Side-chain swaps in a minibinder against a DsrE family protein

The target is a DsrE family protein from Actinomycetes, possibly a single domain of it.

Target sequence: MTAPGRTTPPVATATAAGDAPAWDLLLVLLGAPYAGDTVSTALTWARAAVAAGTRVQVWTCGYATSLSQAALGHAKVAHPLRRHEEHPTSVAWLDALVAEHPDRVRWLVCRFCSEERGQGPHVPAVRVRPAMSFVRHVRESAKTVVVGVV

Starting binder sequence: GEEELYKFINKIIMKLPDGILIFEATANGHSIISILHGVIIRIDEKDGKLSAIVENILKKRKIKLPGDKKLNDESEKYVKELKKLVDEELKKQ

The predicted pose of the binder on its target:
Amino acid sequence: MTAPGRTTPPVATATAAGDAPAWDLLLVLLGAPYAGDTVSTALTWARAAVAAGTRVQVWTCGYATSLSQAALGHAKVAHPLRRHEEHPTSVAWLDALVAEHPDRVRWLVCRFCSEERGQGPHVPAVRVRPAMSFVRHVRESAKTVVVGVV
Amino acid sequence: GEEELYKFINKIIMKLPDGILIFEATANGHSIISILHGVIIRIDEKDGKLSAIVENILKKRKIKLPGDKKLNDESEKYVKELKKLVDEELKKQ
């Protein structure tokens, strides 16, 4: 049985061939993801944007990097007396979104912020990036939106 | 609902000329802020109906700094273009 072919990595000429950014929207999520509506806002927006054909990246920084840790699993820990309710974690939402739209959605995790917080491994659906790559992601996106939560 | 609200917000943002924006979600509604042009778009949903207002943030300032007139004139021109864009998108709802 022949192993699946491994394609040659693409030649890095795409930026020279196009005048437009490769991505349409970068959503920047900062801070405490469960203290407000940041998770709901980011995921609802990304889903609506992708449905409209928008190519979306989400950059997480600060405690927002916690949203993609593998240890969260797909279902929140059920209360022993209220097991009839199942509430998906951010990982469940992330996995579904990226799996449904792998060419239109990218979830980015600031490595510095994650390591500073002692976080464990992130799910394979996300990309852990050096903090300095943030500027590159801004430059490759037509719009950058900082999401505020109150 | 909420999906239709964010579809509308996304459409507006993608049509703006600004490359970097701030978005806020508050108890009073949703705002798209262009600091570069001194403009805010306030978007609300009530009973399934979307509404939006475009404001020139610079008009609320009482302090006049060097260059304020030019900045305000540029913002007023931008506000006029944005009102037209927003009104057109609202009619499609």

All structures and effects described here are computed predictions, not measurements.

1. I9→F + I20→L + A25→L in the binder is predicted to strongly disfavor binding. In the starting complex, I9 on the first helix rests against target W45, while I20 and A25 on the first strand graze target T144 and V150. The variant has no reliable modelled placement, so the responsible swap cannot be identified.

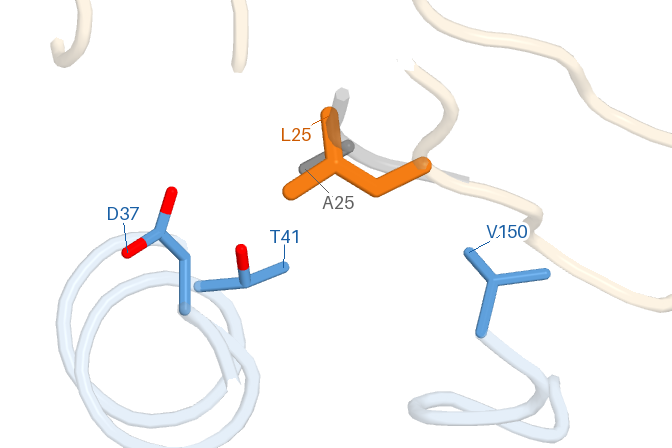
A25→L is shown near target D37, T41 and V150, with the old side chain gray, the new one orange and target residues blue. The close-ups each come from a single predicted structure, whose polar contacts are dashed; the text goes by what most predictions agree on, which may be fewer bonds.

2. Relative to the parent sequence (the best design so far), E3→D + I13→V + E24→L seems to strongly disfavor predicted complex formation. Binder E3 and E24 make little or no contact, whereas I13 lies against target W45, K143 and V145. Shortening it may loosen that packing, but no dependable pose emerges to show this.

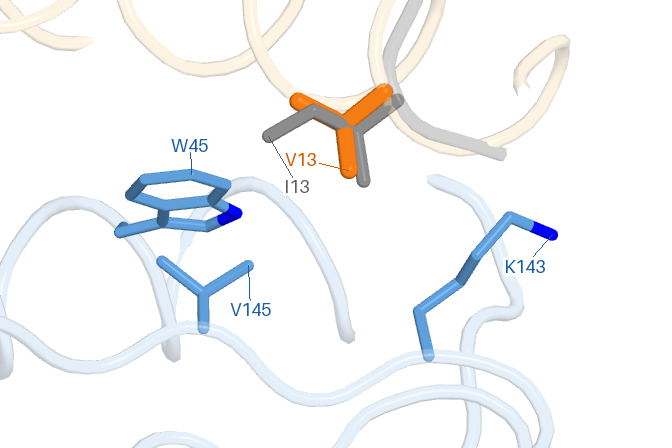
I13→V is shown with target W45, K143 and V145.

3. The E3→K + N10→D + F23→E variant is expected to bind far less avidly than the parent sequence. Binder N10 hydrogen-bonds to target W45 and T54, and F23 packs against target T41 and W45. The variant's placement is uncertain, but two carboxylates on this largely nonpolar surface would plausibly be costly to strip of water.

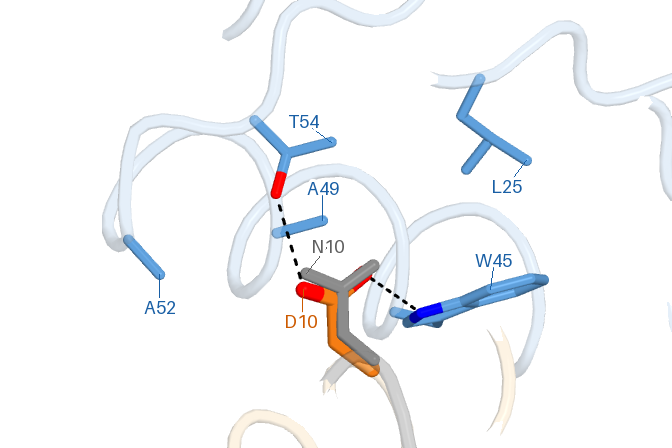
N10→D is shown with target L25, W45, A49, A52 and T54.

4. G19→K + I20→D is predicted to favor binding, and this variant becomes the parent sequence. Binder loop position 19 keeps its backbone hydrogen bonding with target T144, and position 20 still only brushes that residue. These contacts do not explain the gain.

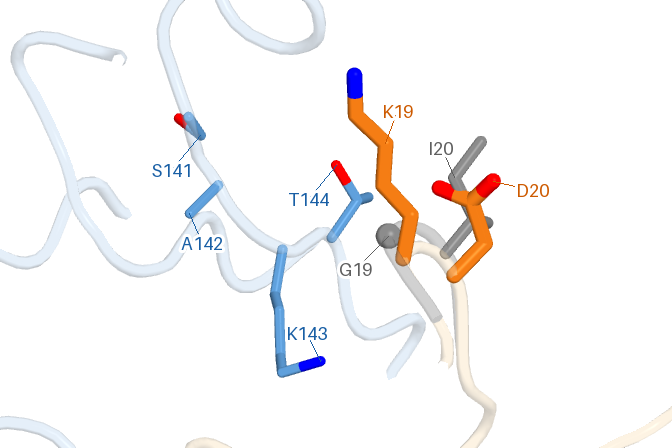
G19→K and I20→D are shown beside target S141, A142, K143 and T144.

5. Against the new parent sequence, L16→E + F23→H seems to strongly disfavor predicted complex formation. Binder L16 hydrogen-bonds to target K143 through its backbone, and F23 pairs its backbone with target V146 and G148. Histidine is smaller and more polar than phenylalanine and may suit target W45 poorly, though the variant has no trustworthy pose.

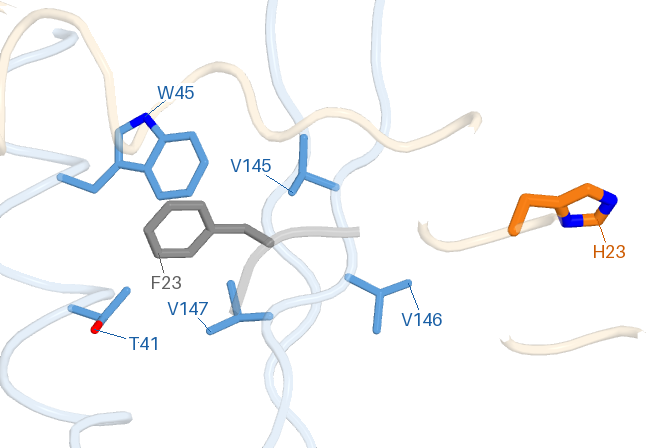
F23→H is shown with target T41, W45 and V145 to V147, with the variant laid onto the earlier design's pose.

6. The N10→P + I13→M + F23→L variant should, by prediction, bind far less avidly than the parent sequence. All three original side chains touch target W45, and the variant cannot be placed with confidence. Proline may disrupt the binder's helix, and leucine lacks the flat face of an aromatic ring.

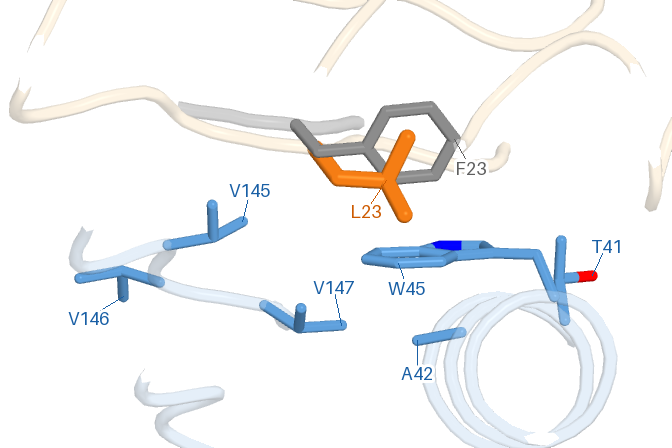
F23→L is shown with target T41, A42, W45 and V145 to V147.

7. E2→W + D18→R is predicted to disfavor binding. Binder E2 hydrogen-bonds to target S40 and lies against target T44, whereas the tryptophan merely grazes T44. R18 preserves the backbone bond to target K143, but may place like charges close together. New contacts from binder I13 and K19 apparently do not compensate.

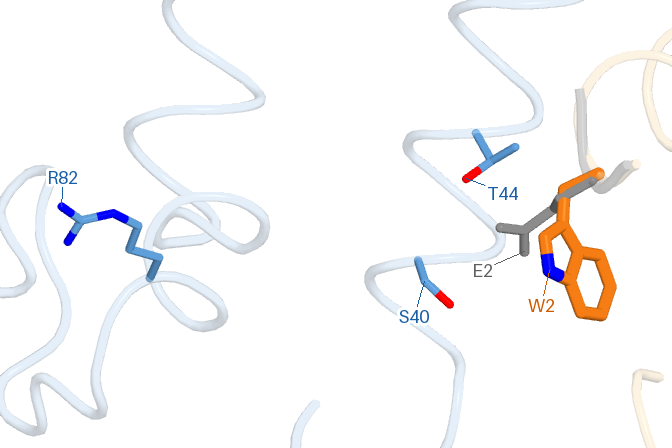
E2→W is shown with target S40, T44 and R82.

8. Relative to the parent sequence, E2→Y + K19→Y + F23→M seems to strongly disfavor predicted complex formation. The swaps remove the glutamate that bonds to target S40, alter the loop beside target T144 and replace the ring against target W45. No credible pose results, but flexible methionine may be a poor substitute for that ring.

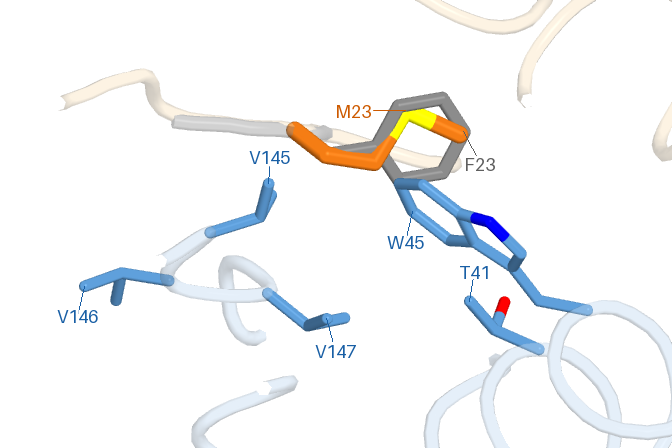
F23→M is shown with target T41, W45 and V145 to V147, with the variant laid onto the earlier design's pose.

9. The Y6→F + N10→T + L21→F variant is expected to bind more avidly than the parent sequence, and replaces it. Binder F6 gives up a hydrogen bond to target T41 but still packs against target T41, T44 and W45. T10 keeps the bond to target W45 and loses the one to T54. F21 retains its backbone pairing with target T144 and V146 and adds packing on V145. Better nonpolar coverage may outweigh the lost bonds, though no swap is tested alone.

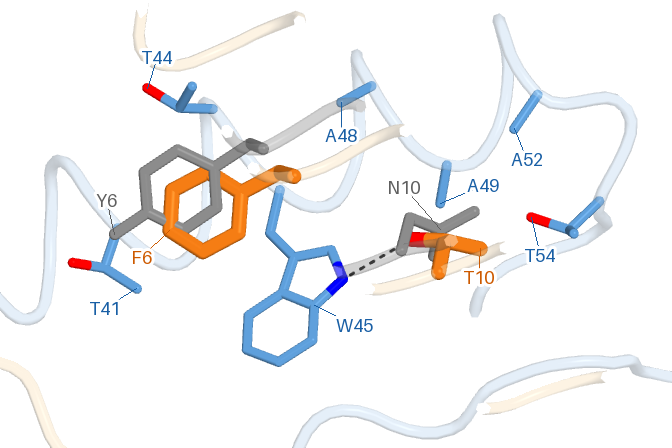
N10→T and Y6→F are shown with target T41, T44, W45, A48, A49, A52 and T54.

10. L16→P + I32→E is predicted to strongly disfavor binding, and leaves the complex poorly defined. In the parent sequence, the backbone of L16 bonds to target K143, and I32 on the second strand touches target W45. Proline may distort the loop, while glutamate puts charge at a hydrophobic contact.

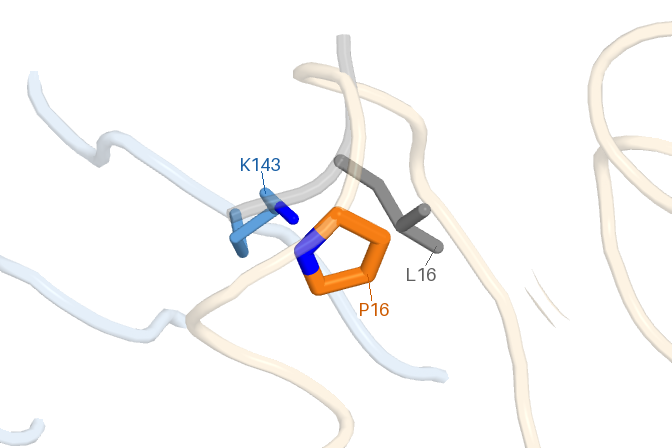
L16→P is shown beside target K143.

11. Compared with the parent sequence, D18→E + F23→E + E24→D seems to strongly disfavor predicted complex formation. Binder E18 keeps the backbone bond to target K143, and D24 makes only glancing contacts. E23 loses the ring's packing on target T41, W45 and V147, and binder positions 19, 21 and 23 lose backbone bonds to the target strand. The ring may therefore help hold the two strands together.

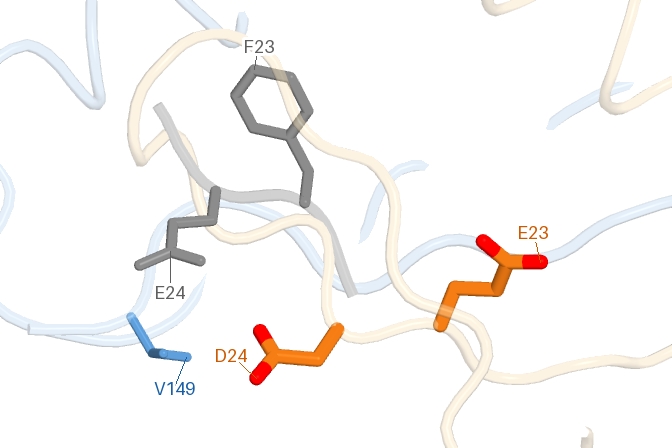
F23→E and E24→D are shown near target V149, with the old binder laid onto the new pose.

12. The E2→Q + I9→Y + E24→D variant is expected to bind less avidly than the parent sequence. Binder position 2 still skims target S40 and T44, and position 24 still has no persistent contact. The clearest difference is that Y9 hardly reaches target W45, where I9 packs, suggesting that a large ring fits poorly here.

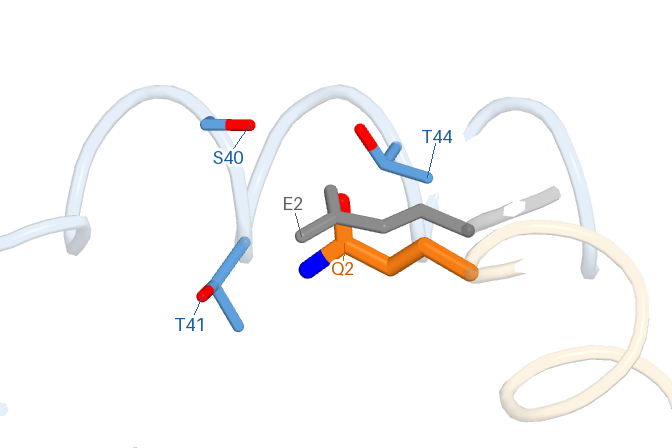
E2→Q is shown with target S40, T41 and T44.

13. E3→Q + K11→Y + K19→E is predicted to have a roughly neutral influence on binding, and the parent sequence stays. Binder Q3 still rests on target A48, while Y11 loses contact with target A52. E19 trades the lysine's hydrogen bonds to the backbone of target V138 and S141 for a salt bridge with target R6. These changes may offset one another.

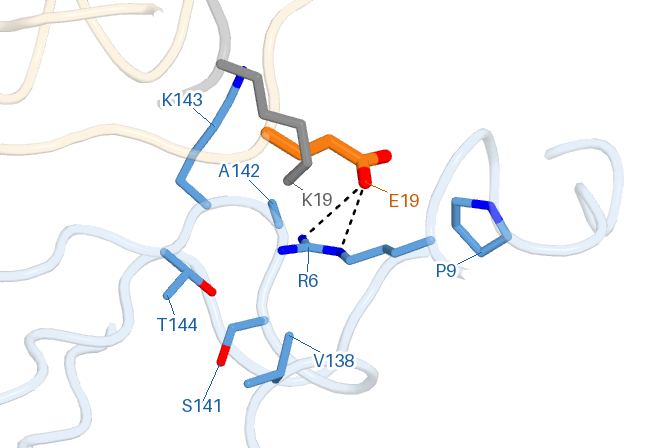
K19→E is shown with target R6, V138 and S141 to T144.

14. Relative to the parent sequence, E3→G + M14→L + S34→K seems to favor predicted complex formation, and all three swaps are carried forward. Binder G3 and L14 touch the target more lightly than their predecessors, and position 34 remains without steady contact. The pose shifts: binder F21, F23 and E24 gain packing on target K143, V150 and G148, respectively, while K7 and I13 lose some. Smaller helix side chains may let the strand settle closer.

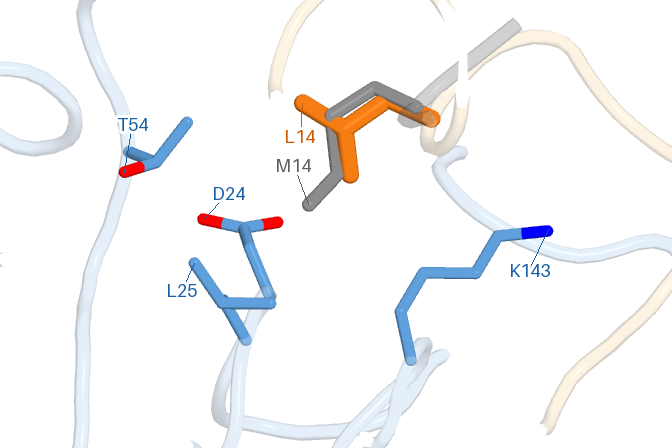
M14→L is shown with target D24, L25, T54 and K143.

15. The F6→Y + K19→G variant is expected to bind far less avidly than the parent sequence. Both swaps restore starting residues. Binder Y6 packs much as F6 does, but G19 cannot make the side-chain bonds to target V138 and S141. The pose moves, and binder positions 23 to 25 lose contacts with target G148 to V150. A more flexible, less anchored loop may contribute.

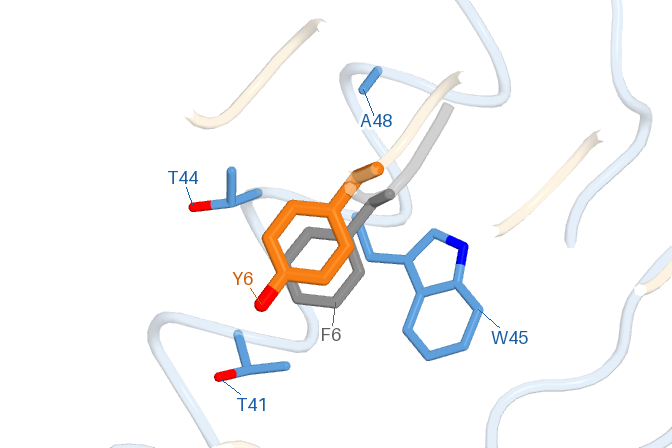
F6→Y is shown with target T41, T44, W45 and A48.

16. E24→K + A25→L is predicted to disfavor binding. Binder E24 packs on target G148, while A25 pairs its backbone with target V149 and rests on V150. Their replacements make only faint contacts, and binder F23 also leaves target V150. Leucine may be too bulky here, which would also fit variant 1.

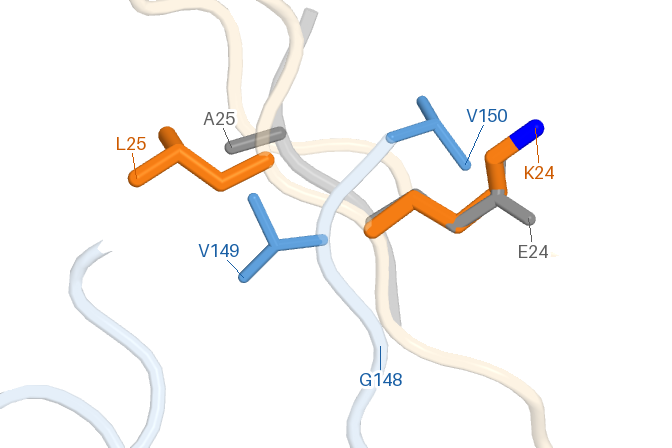
A25→L and E24→K are shown with target G148, V149 and V150.

17. Relative to the parent sequence, I13→V + I22→K + I32→V seems to disfavor predicted complex formation. Binder V13 keeps its backbone bond to target K143 and adds packing there, K22 still grazes target V145 and V146, and V32 has no steady contact. Yet the pose shifts, and contacts with target G148 to V150 are lost. The swapped residues' own contacts do not explain this.

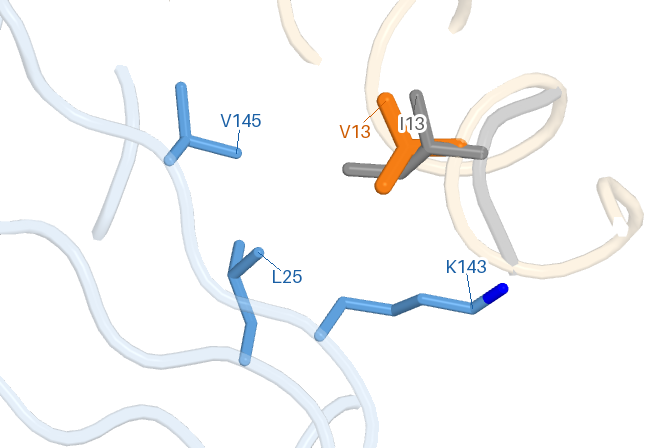
I13→V is shown with target L25, K143 and V145.

The best design is variant 14, which carries E3→G + Y6→F + N10→T + M14→L + G19→K + I20→D + L21→F + S34→K. It is predicted to bind far better than the starting binder, with a confidently modelled interface.

Final binder sequence: GEGELFKFITKIILKLPDKDFIFEATANGHSIIKILHGVIIRIDEKDGKLSAIVENILKKRKIKLPGDKKLNDESEKYVKELKKLVDEELKKQ

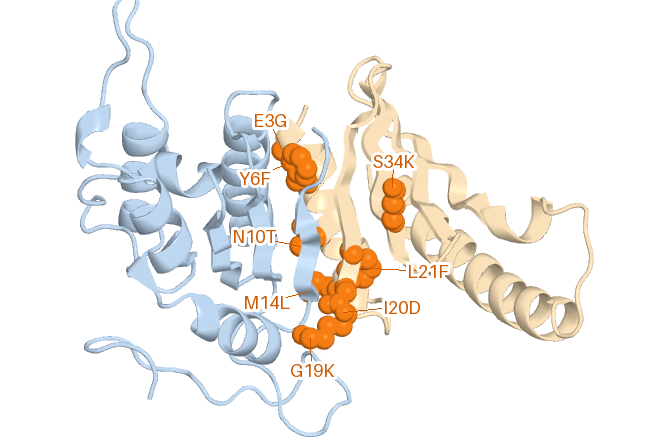
The whole final complex is shown with the target pale blue, the binder pale orange and side chains that differ from the start as orange spheres.

The predictions favor a binder that covers the target helix around W45 and pairs with the target backbone from K143 to V149. On the binder's helix, they favor phenylalanine at 6, isoleucine at 9 and 13, and a small, uncharged hydrogen-bonding residue such as threonine at 10. In the loop, the backbones of 16 and 18 hold target K143, while position 19 appears to want a long side chain with a polar partner, as lysine has and glutamate may have. On the strand, they favor phenylalanine at 21 and 23 and a small residue at 25, beside target V150.

The predictions discourage replacing F23, since every variant that does so fares far worse. They also argue against carboxylates facing target W45, proline at 10 or 16, rings at 9, bulk at 25 and shifts that peel the strand away from target G148 to V150. Because every variant combines swaps, these preferences for individual positions remain inferences.